Biochemist: The target is a sensory transduction regulator from Porphyromonas.

Target sequence: MSLFDRFTKKENKTFAPSSVLPAIIETLNQAGYKAQRDTDVCVVYDDDGLYCYFWYSERDPEFLLAQVCFQRETIPTGSELLLHQVCAKVNASQKAGKAYIDEKGDLMLTVEALIPSGSPIDRLALHMAKALAAATAFFYFTYRDLTGDKTE

Starting minibinder: KIELLYEILKDYDLSDTDRSVVEDMIAELEANKVGGEVDDKIIIDVLMRASWYFSPDTTVLILFQLFPGFFPKFFGAR

Co-folded model of the target and the binder:
């Protein structure tokens, strides 16, 4: 192999669909998230006490989802309108994160990525985890501001 | 908290773009001092607007430096 070949090629990891969740687990654990397989299509990880999830199915191999869910009964306000208003502020301000209230009334925060063949899953998963954390934090602070709840 | 932003500029190897945005944040927060301090609501608003121009890594870094431990306070987090 010539030195020329080495300098003209940049190495990116590529992952077969069956290797996507294992690669996410390895990368997240190297970053300290305590990730583990939850199901055939799901990885759970711990982000500073918050349980978050990556979803991936080989049946839909070019789609990766990072998610956290808060059950409605854990949210102290009775106002669904307020929750929708906070979601709207987060969606308008956050680069990649999405917040919405699902059909059951639960709060969903997600980061979604289209991952064609050759996508750098290890770098992408770290970016998605950070984007999810940012969206979740800004949801909390916006919610606290709008409800007048002060936690010192 | 403005001092923590100065520490971030000193202690972390931010991109030129992220560094410039942090410097703009500091200028806006300095302009919003009342009695030598800035209300947390103003800090969060400025950070939320600035986060559009940061990498997610920089956004989370700043959030955790300025507001450590906020996840345990979020809706019955463990």
């Amino acid at each position: 192999m010539s030195l020329f070949d080495r300098f003209t090629k940049k190495e990116n990891k590529t992952f077969a669909p069956s290797s996507v969740l294992p690669a996410i687990i390895e990368t997240l654990n190297q970053a300290g998230y305590k990730a583990q397989r939850d199901t055939d299509v799901c990885v759970v990880y711990d982000d500073d006490g918050l349980y978050c999830y990556f979803w991936y199915s080989e049946r839909d191999p070019e789609f990766l989802l990072a998610q956290v869910c808060f059950q409605r009964e854990t949210i102290p306000t009775g106002s669904e309108l307020l929750l929708h208003q906070v979601c709207a502020k987060v969606n308008a301000s956050q680069k990649a994160g999405k917040a919405y209230i699902d059909e059951k009334g639960d709060l969903m925060l997600t980061v979604e990525a289209l991952i064609p063949s050759g996508s750098p899953i290890d770098r992408l998963a770290l970016h998605m985890a950070k984007a999810l954390a940012a969206a979740t934090a800004f949801f909390y602070f916006t919610y606290r501001d709008l409800t007048g709840d002060k936690t010192e | 908290k403005i001092e923590l932003l100065y520490e971030i500029l000193k202690d972390y190897d931010l991109s030129d773009t992220d560094r410039s945005v942090v410097e703009d944040m500091i200028a806006e927060l300095e302009a919003n001092k009342v009695g030598g301090e800035v209300d947390d609501k103003i800090i969060i608003d400025v950070l939320m607007r600035a986060s559009w121009y940061f990498s997610p890594d920089t956004t989370v870094l700043i959030l955790f430096q300025l507001f450590p431990g906020f996840f345990p306070k979020f809706f019955g987090a463990r």

Structural biologist: All structures and binding effects here are model predictions, not experimental findings.

Biochemist: What does Lys41→Tyr + Trp52→Gln + Phe64→Tyr do to the binder?

Structural biologist: Lys41 forms a salt bridge with target Asp145, Trp52 lies against target Ser93, Gln94 and Lys95, and Phe64 grazes target Asp47. The mutant ranks level with the start, which remains the parent sequence. New hydrogen bonds, Gln52 to the target's Ala92 backbone and Tyr64 to its Asp47, may offset the lost salt bridge and packing.

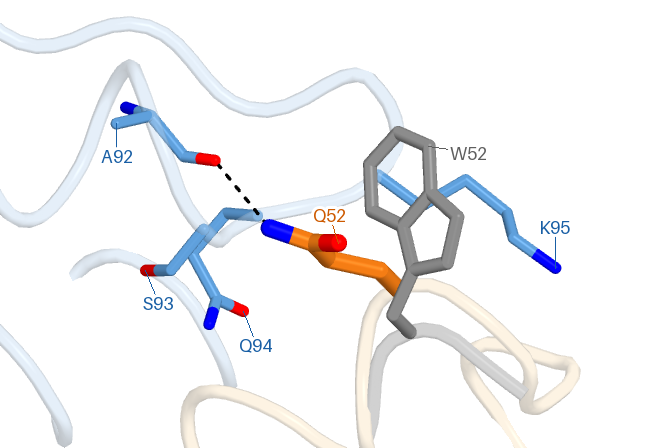
Trp52→Gln beside target Ala92 to Lys95, with the old side chain gray, the new orange and target residues blue. The close-ups each come from a single predicted structure, whose polar contacts are dashed; the description keeps to bonds found in a majority of the models.

Biochemist: And Met48→Asp + Leu63→Met?

Structural biologist: Both original residues touch target Phe138, with Met48 also meeting target Ser93. The calculation strongly disfavors the pair and finds no reliable binding arrangement. Burying a charge beside an aromatic ring may be costly, but neither mutation is isolated.

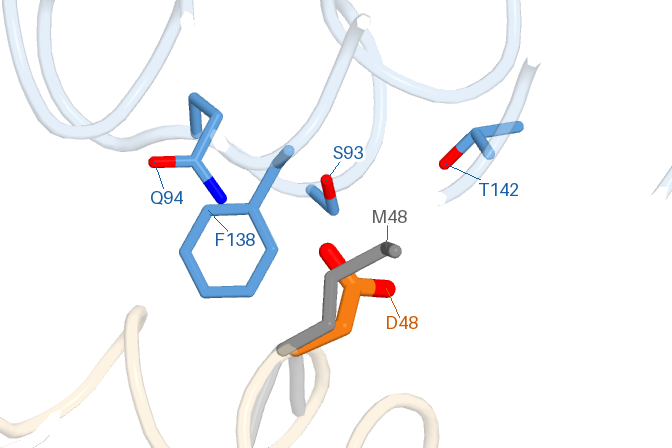
Met48→Asp, overlaid on the parent's pose, near target Ser93 and Phe138.

Biochemist: What about Phe54→Met?

Structural biologist: Phe54 hydrogen-bonds through its backbone to target Lys95. This mutant scores far above the start and becomes the parent sequence. The bond persists and binder Val60 gains contact with target Ala133. A flexible side chain might let the neighboring helix settle, though the contacts hardly explain so large a gain.

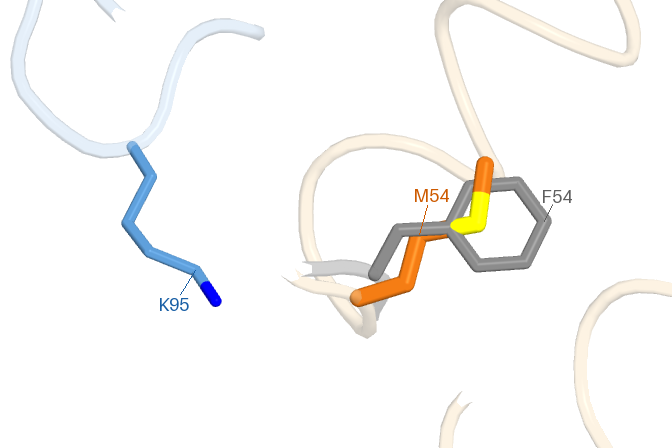
Phe54→Met beside target Lys95.

Biochemist: How does Met48→Leu + Phe70→Trp fare?

Structural biologist: Met48 touches target Val90, Ser93 and Phe138; binder Phe70 touches target Ala137, Tyr140 and Phe141. The mutant ranks worse. Leu48 loses target Val90, while Trp70 reaches target Thr136 and binder Phe71 loses it. Either leucine's shorter reach or tryptophan's bulk could be responsible.

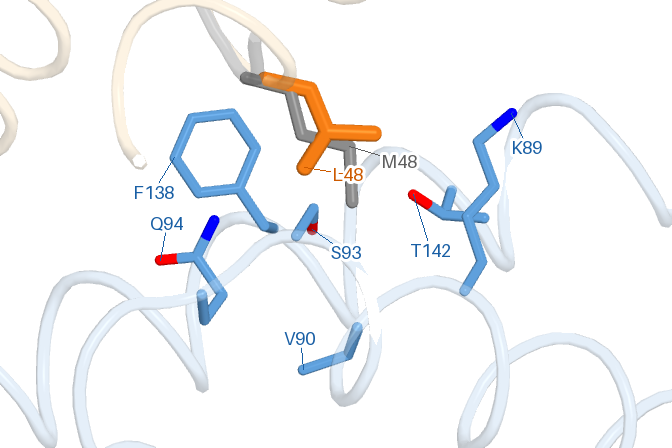
Met48→Leu near target Val90, Ser93 and Phe138.

Biochemist: And Arg78→Asn?

Structural biologist: Arg78 has no lasting target contact. The ranking is essentially unchanged. Asparagine finds no steady partner either, suggesting that the binder's last residue contributes little.

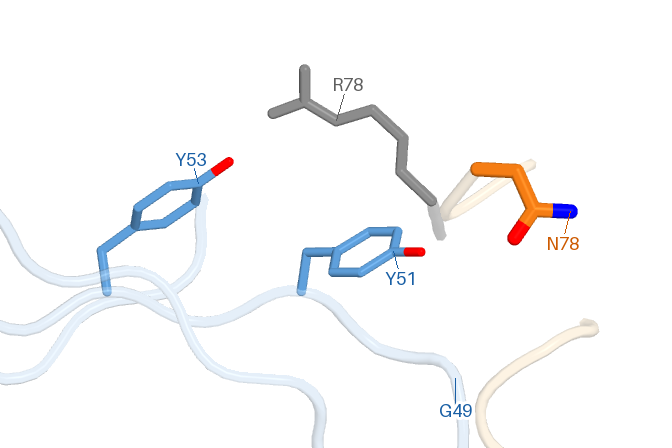
Arg78→Asn near target Gly49, Tyr51 and Tyr53.

Biochemist: What happens with Val60→Met?

Structural biologist: Val60, in the binder's fourth helix, rests on target Lys130, Ala133 and Ala134. The mutant scores about the same. Methionine keeps those partners, so its extra length apparently adds little.

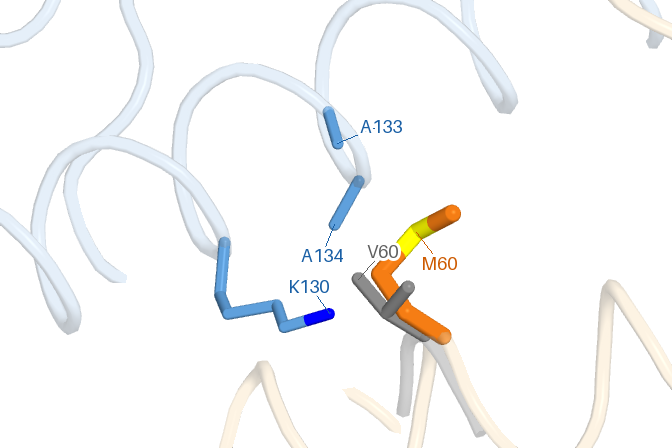
Val60→Met against target Lys130, Ala133 and Ala134.

Biochemist: And Met48→Tyr?

Structural biologist: Met48, in the third helix, sits among target Val90, Ser93 and Phe138. The modelled interface deteriorates sharply. Tyrosine hydrogen-bonds to the target's Ser93 and its Lys89 and Val90 backbones, but stops packing against Val90. A rigid, polar-tipped ring probably fits this site poorly, whatever bonds it adds.

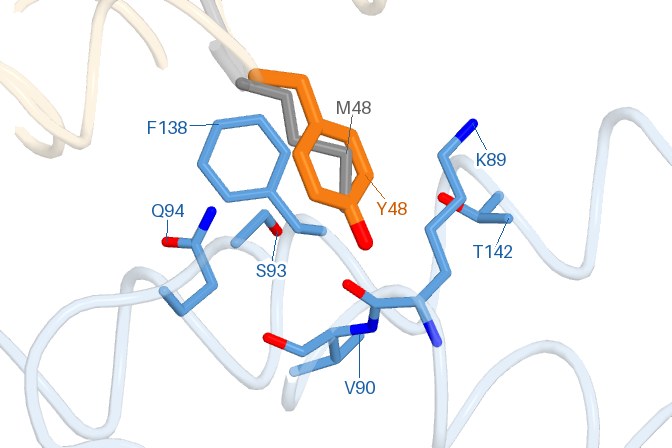
Met48→Tyr among target Lys89, Val90, Ser93 and Phe138.

Biochemist: What does Thr59→Met do?

Structural biologist: Thr59 leans on target Phe138. The mutant scores below the parent sequence. Methionine meets target Ala134 instead, and binder Leu63 loses target Ala137, so a longer chain may disturb the fit between the helices.

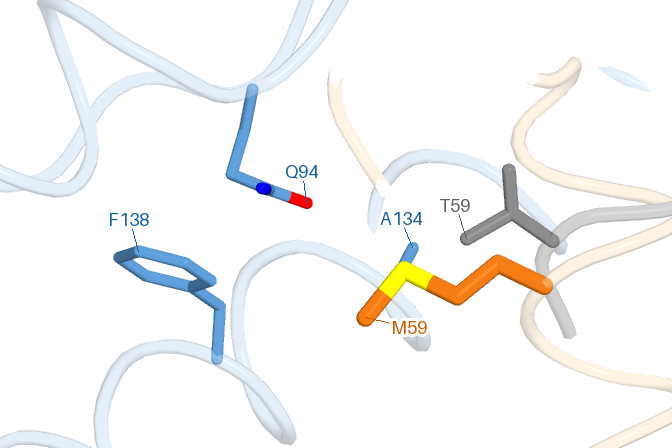
Thr59→Met near target Ala134 and Phe138.

Biochemist: And Phe70→Val?

Structural biologist: Binder Phe70 covers target Ala137, Tyr140 and Phe141. The calculation has no real preference. Valine keeps both aromatic partners and binder Phe71 picks up target Ala137, so a ring seems dispensable here.

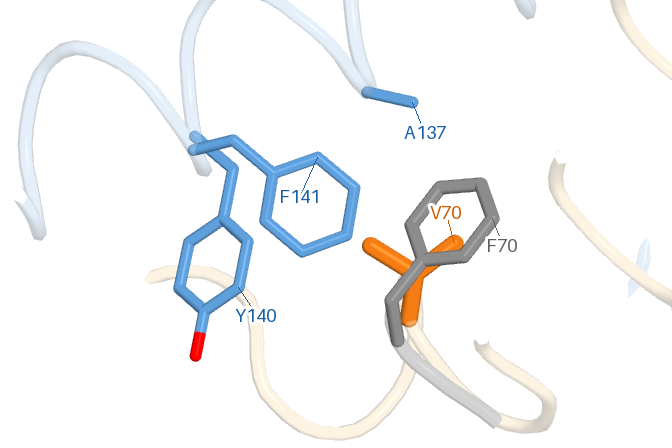
Phe70→Val beside target Ala137, Tyr140 and Phe141.

Biochemist: How about Lys73→Leu?

Structural biologist: Lys73 only brushes target Tyr140. The ranking holds steady. Leucine's contact is just as faint, presumably burying too little surface to help.

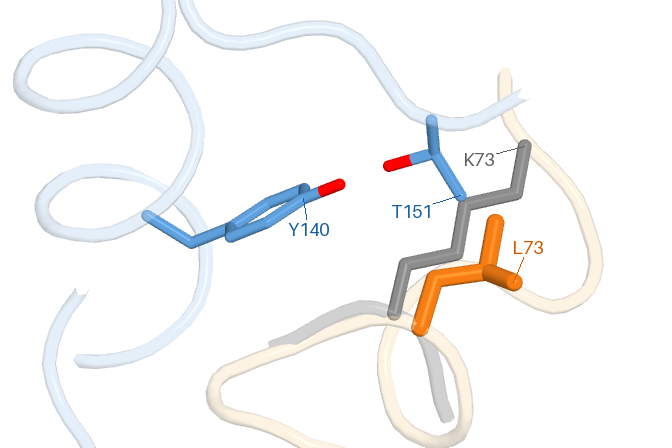
Lys73→Leu near target Tyr140 and Thr151.

Biochemist: And Leu47→Ala?

Structural biologist: Leu47 presses against target Phe138. By the model, the mutant is less likely to bind. Alanine still touches the ring but probably covers less of it, and binder Leu63 loses target Ala137 and Phe141.

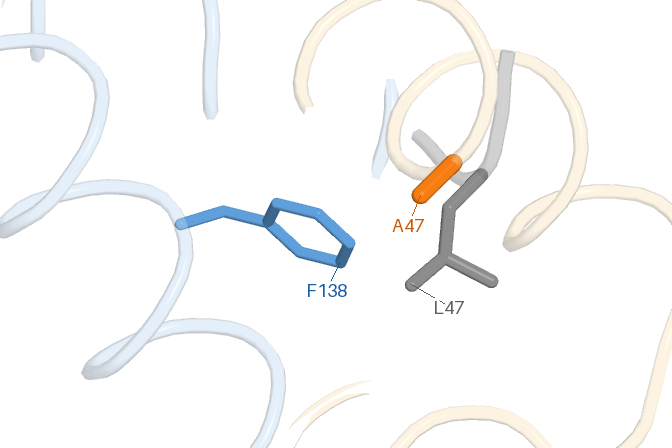
Leu47→Ala against target Phe138.

Biochemist: What about Tyr53→His + Leu63→Met + Arg78→His?

Structural biologist: Tyr53 skims target Lys95, Leu63 contacts target Ala137, Phe138 and Phe141, and Arg78 has no steady partner. The combination is disfavored. His53 and Met63 keep those contacts and His78 grazes target Tyr51, which leaves the decline unexplained.

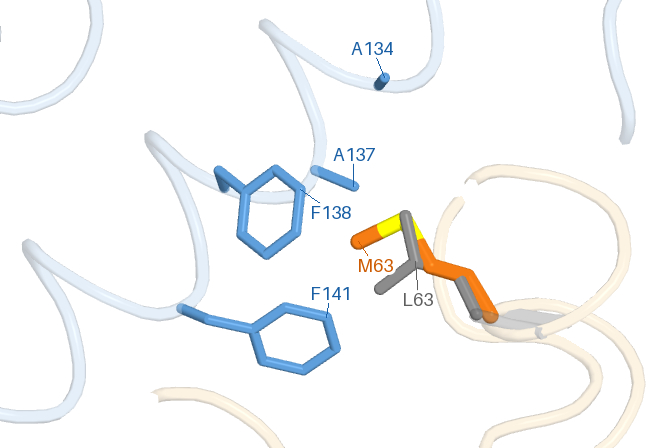
Leu63→Met near target Ala137, Phe138 and Phe141.

Biochemist: And Lys73→Glu?

Structural biologist: Lys73 lies at the edge of target Tyr140. The mutant ties with the parent sequence, which still carries only Phe54→Met. Glutamate makes no lasting contact, so charge here seems unimportant in this background.

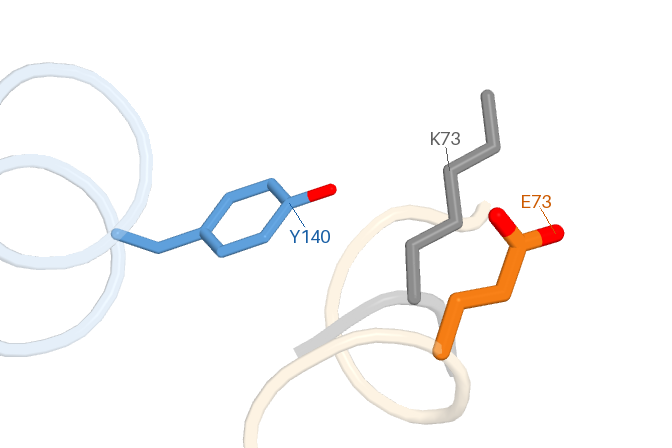
Lys73→Glu near target Tyr140.

Biochemist: How does Pro72→Arg + Phe74→Val fare?

Structural biologist: In the binder's tail, Pro72 scarcely reaches target Asp48, while Phe74 lies against target Phe70, Phe139 and Tyr140. The pair is favored and becomes the parent sequence. Arg72 forms a salt bridge with target Asp48, Val74 keeps target Phe70 and Tyr140, and binder Phe75 gains that tyrosine too. The charge pairing plausibly helps, but cannot be separated from the repacking.

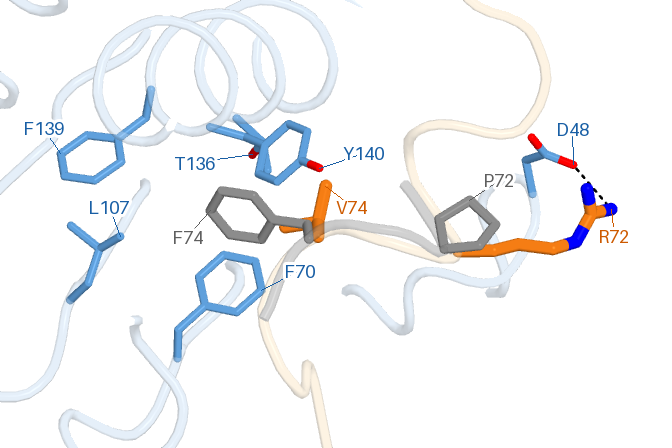
Pro72→Arg + Phe74→Val near target Asp48, Phe70, Phe139 and Tyr140.

Biochemist: And Phe67→Met?

Structural biologist: Phe67, just past the fourth helix, rests on target Phe141. The mutant ranks far worse. Methionine touches the same residue, so the contacts alone don't explain the drop; ring-to-ring packing may be what matters.

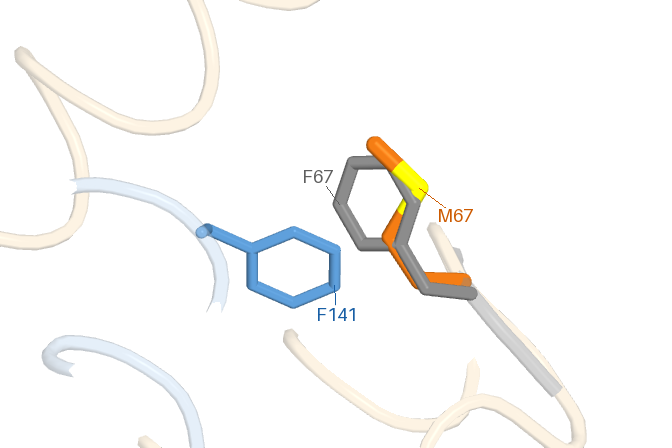
Phe67→Met against target Phe141.

Biochemist: What about Phe64→Gln + Phe71→Leu + Arg78→Asn?

Structural biologist: In this parent, Phe64 touches target Asp48, Phe71 spans target Asp47, Asp48, Leu50, Ala133 and Thr136, and Arg78 meets target Tyr51. The modelled interface improves, and all three mutations are carried forward. Gln64 brushes target Lys130, Leu71 keeps only target Asp47, and Asn78 has no steady partner. Elsewhere, binder Ile44 gains target Phe138, and binder Asp57 hydrogen-bonds to target His127 and contacts target Lys130. Less bulk beside the target's acidic loop may let the helices seat better, though no single mutation can be credited.

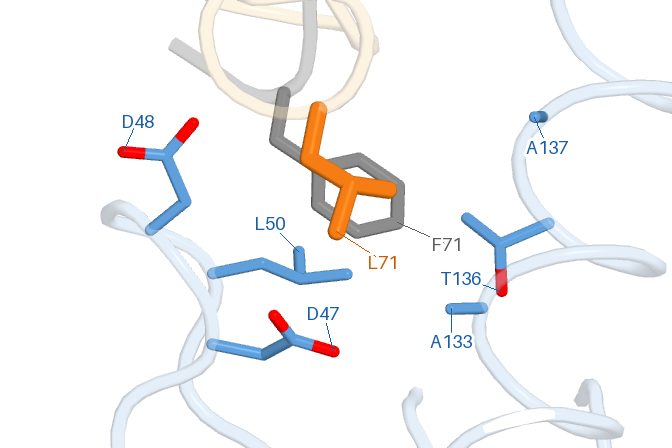
Phe71→Leu near target Asp47, Asp48, Leu50, Ala133 and Thr136.

Biochemist: And Leu71→Tyr?

Structural biologist: Leu71 touches target Asp47. The mutant scores far below the parent sequence. Tyrosine hydrogen-bonds to that aspartate and reaches target Asp48 and Ala133, but binder Ile44 loses target Phe138, Arg72 loses packing with target Asp48, and Lys73 loses a backbone hydrogen bond to target Tyr140. Accommodating the ring may shift the binder at the expense of these contacts.

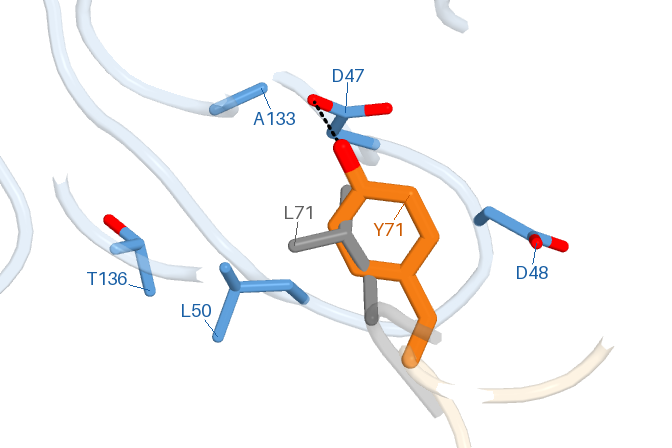
Leu71→Tyr near target Asp47, Asp48 and Ala133.

Biochemist: Which variant ranks highest overall?

Structural biologist: The one with Phe54→Met + Phe64→Gln + Phe71→Leu + Pro72→Arg + Phe74→Val + Arg78→Asn. It ranks far better than the start, with a confidently predicted interface.

Its sequence: KIELLYEILKDYDLSDTDRSVVEDMIAELEANKVGGEVDDKIIIDVLMRASWYMSPDTTVLILQQLFPGFLRKVFGAN

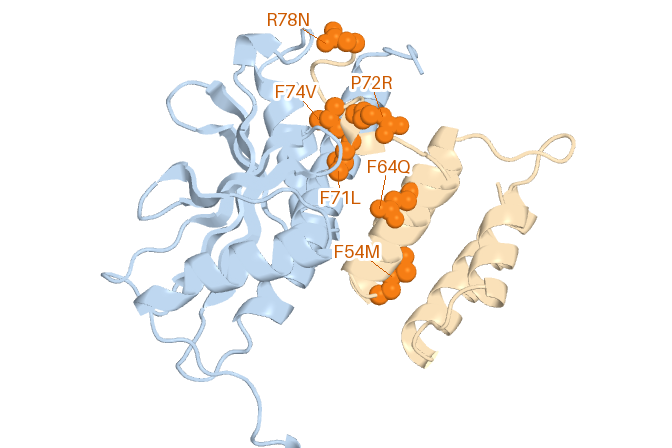
The final complex, with the target pale blue, the binder pale orange and side chains that differ from the start as orange spheres.

Biochemist: So what does this target want from a binder?

Structural biologist: The predictions favor close, largely hydrophobic packing over target Phe138 and Phe141, supplied by binder Ile44, Leu47, Met48, Thr59, Leu63 and Phe67. Among the binder residues compared, they prefer leucine's bulk at 47, flexible methionine at 48 and 54, compact threonine at 59 and an aromatic ring at 67.

Around that core, the top design has polar links from binder Ser51, Asp57, Lys41 and Arg72 to target Gln94, His127, Asp145 and Asp48, respectively. Binder Phe75 sits in a hydrophobic patch that includes target Phe70, Phe139 and Tyr143. Arginine at binder position 72 and smaller residues at 64, 71 and 74 are favored, though only as parts of combinations, while 60, 70, 73 and 78 tolerate the single mutations tried.

The predictions argue against tyrosine at 48 or 71, alanine at 47, methionine at 59 or 67, and probably a negative charge at 48. They also suggest that an added hydrogen bond is a poor trade when it disturbs the surrounding fit.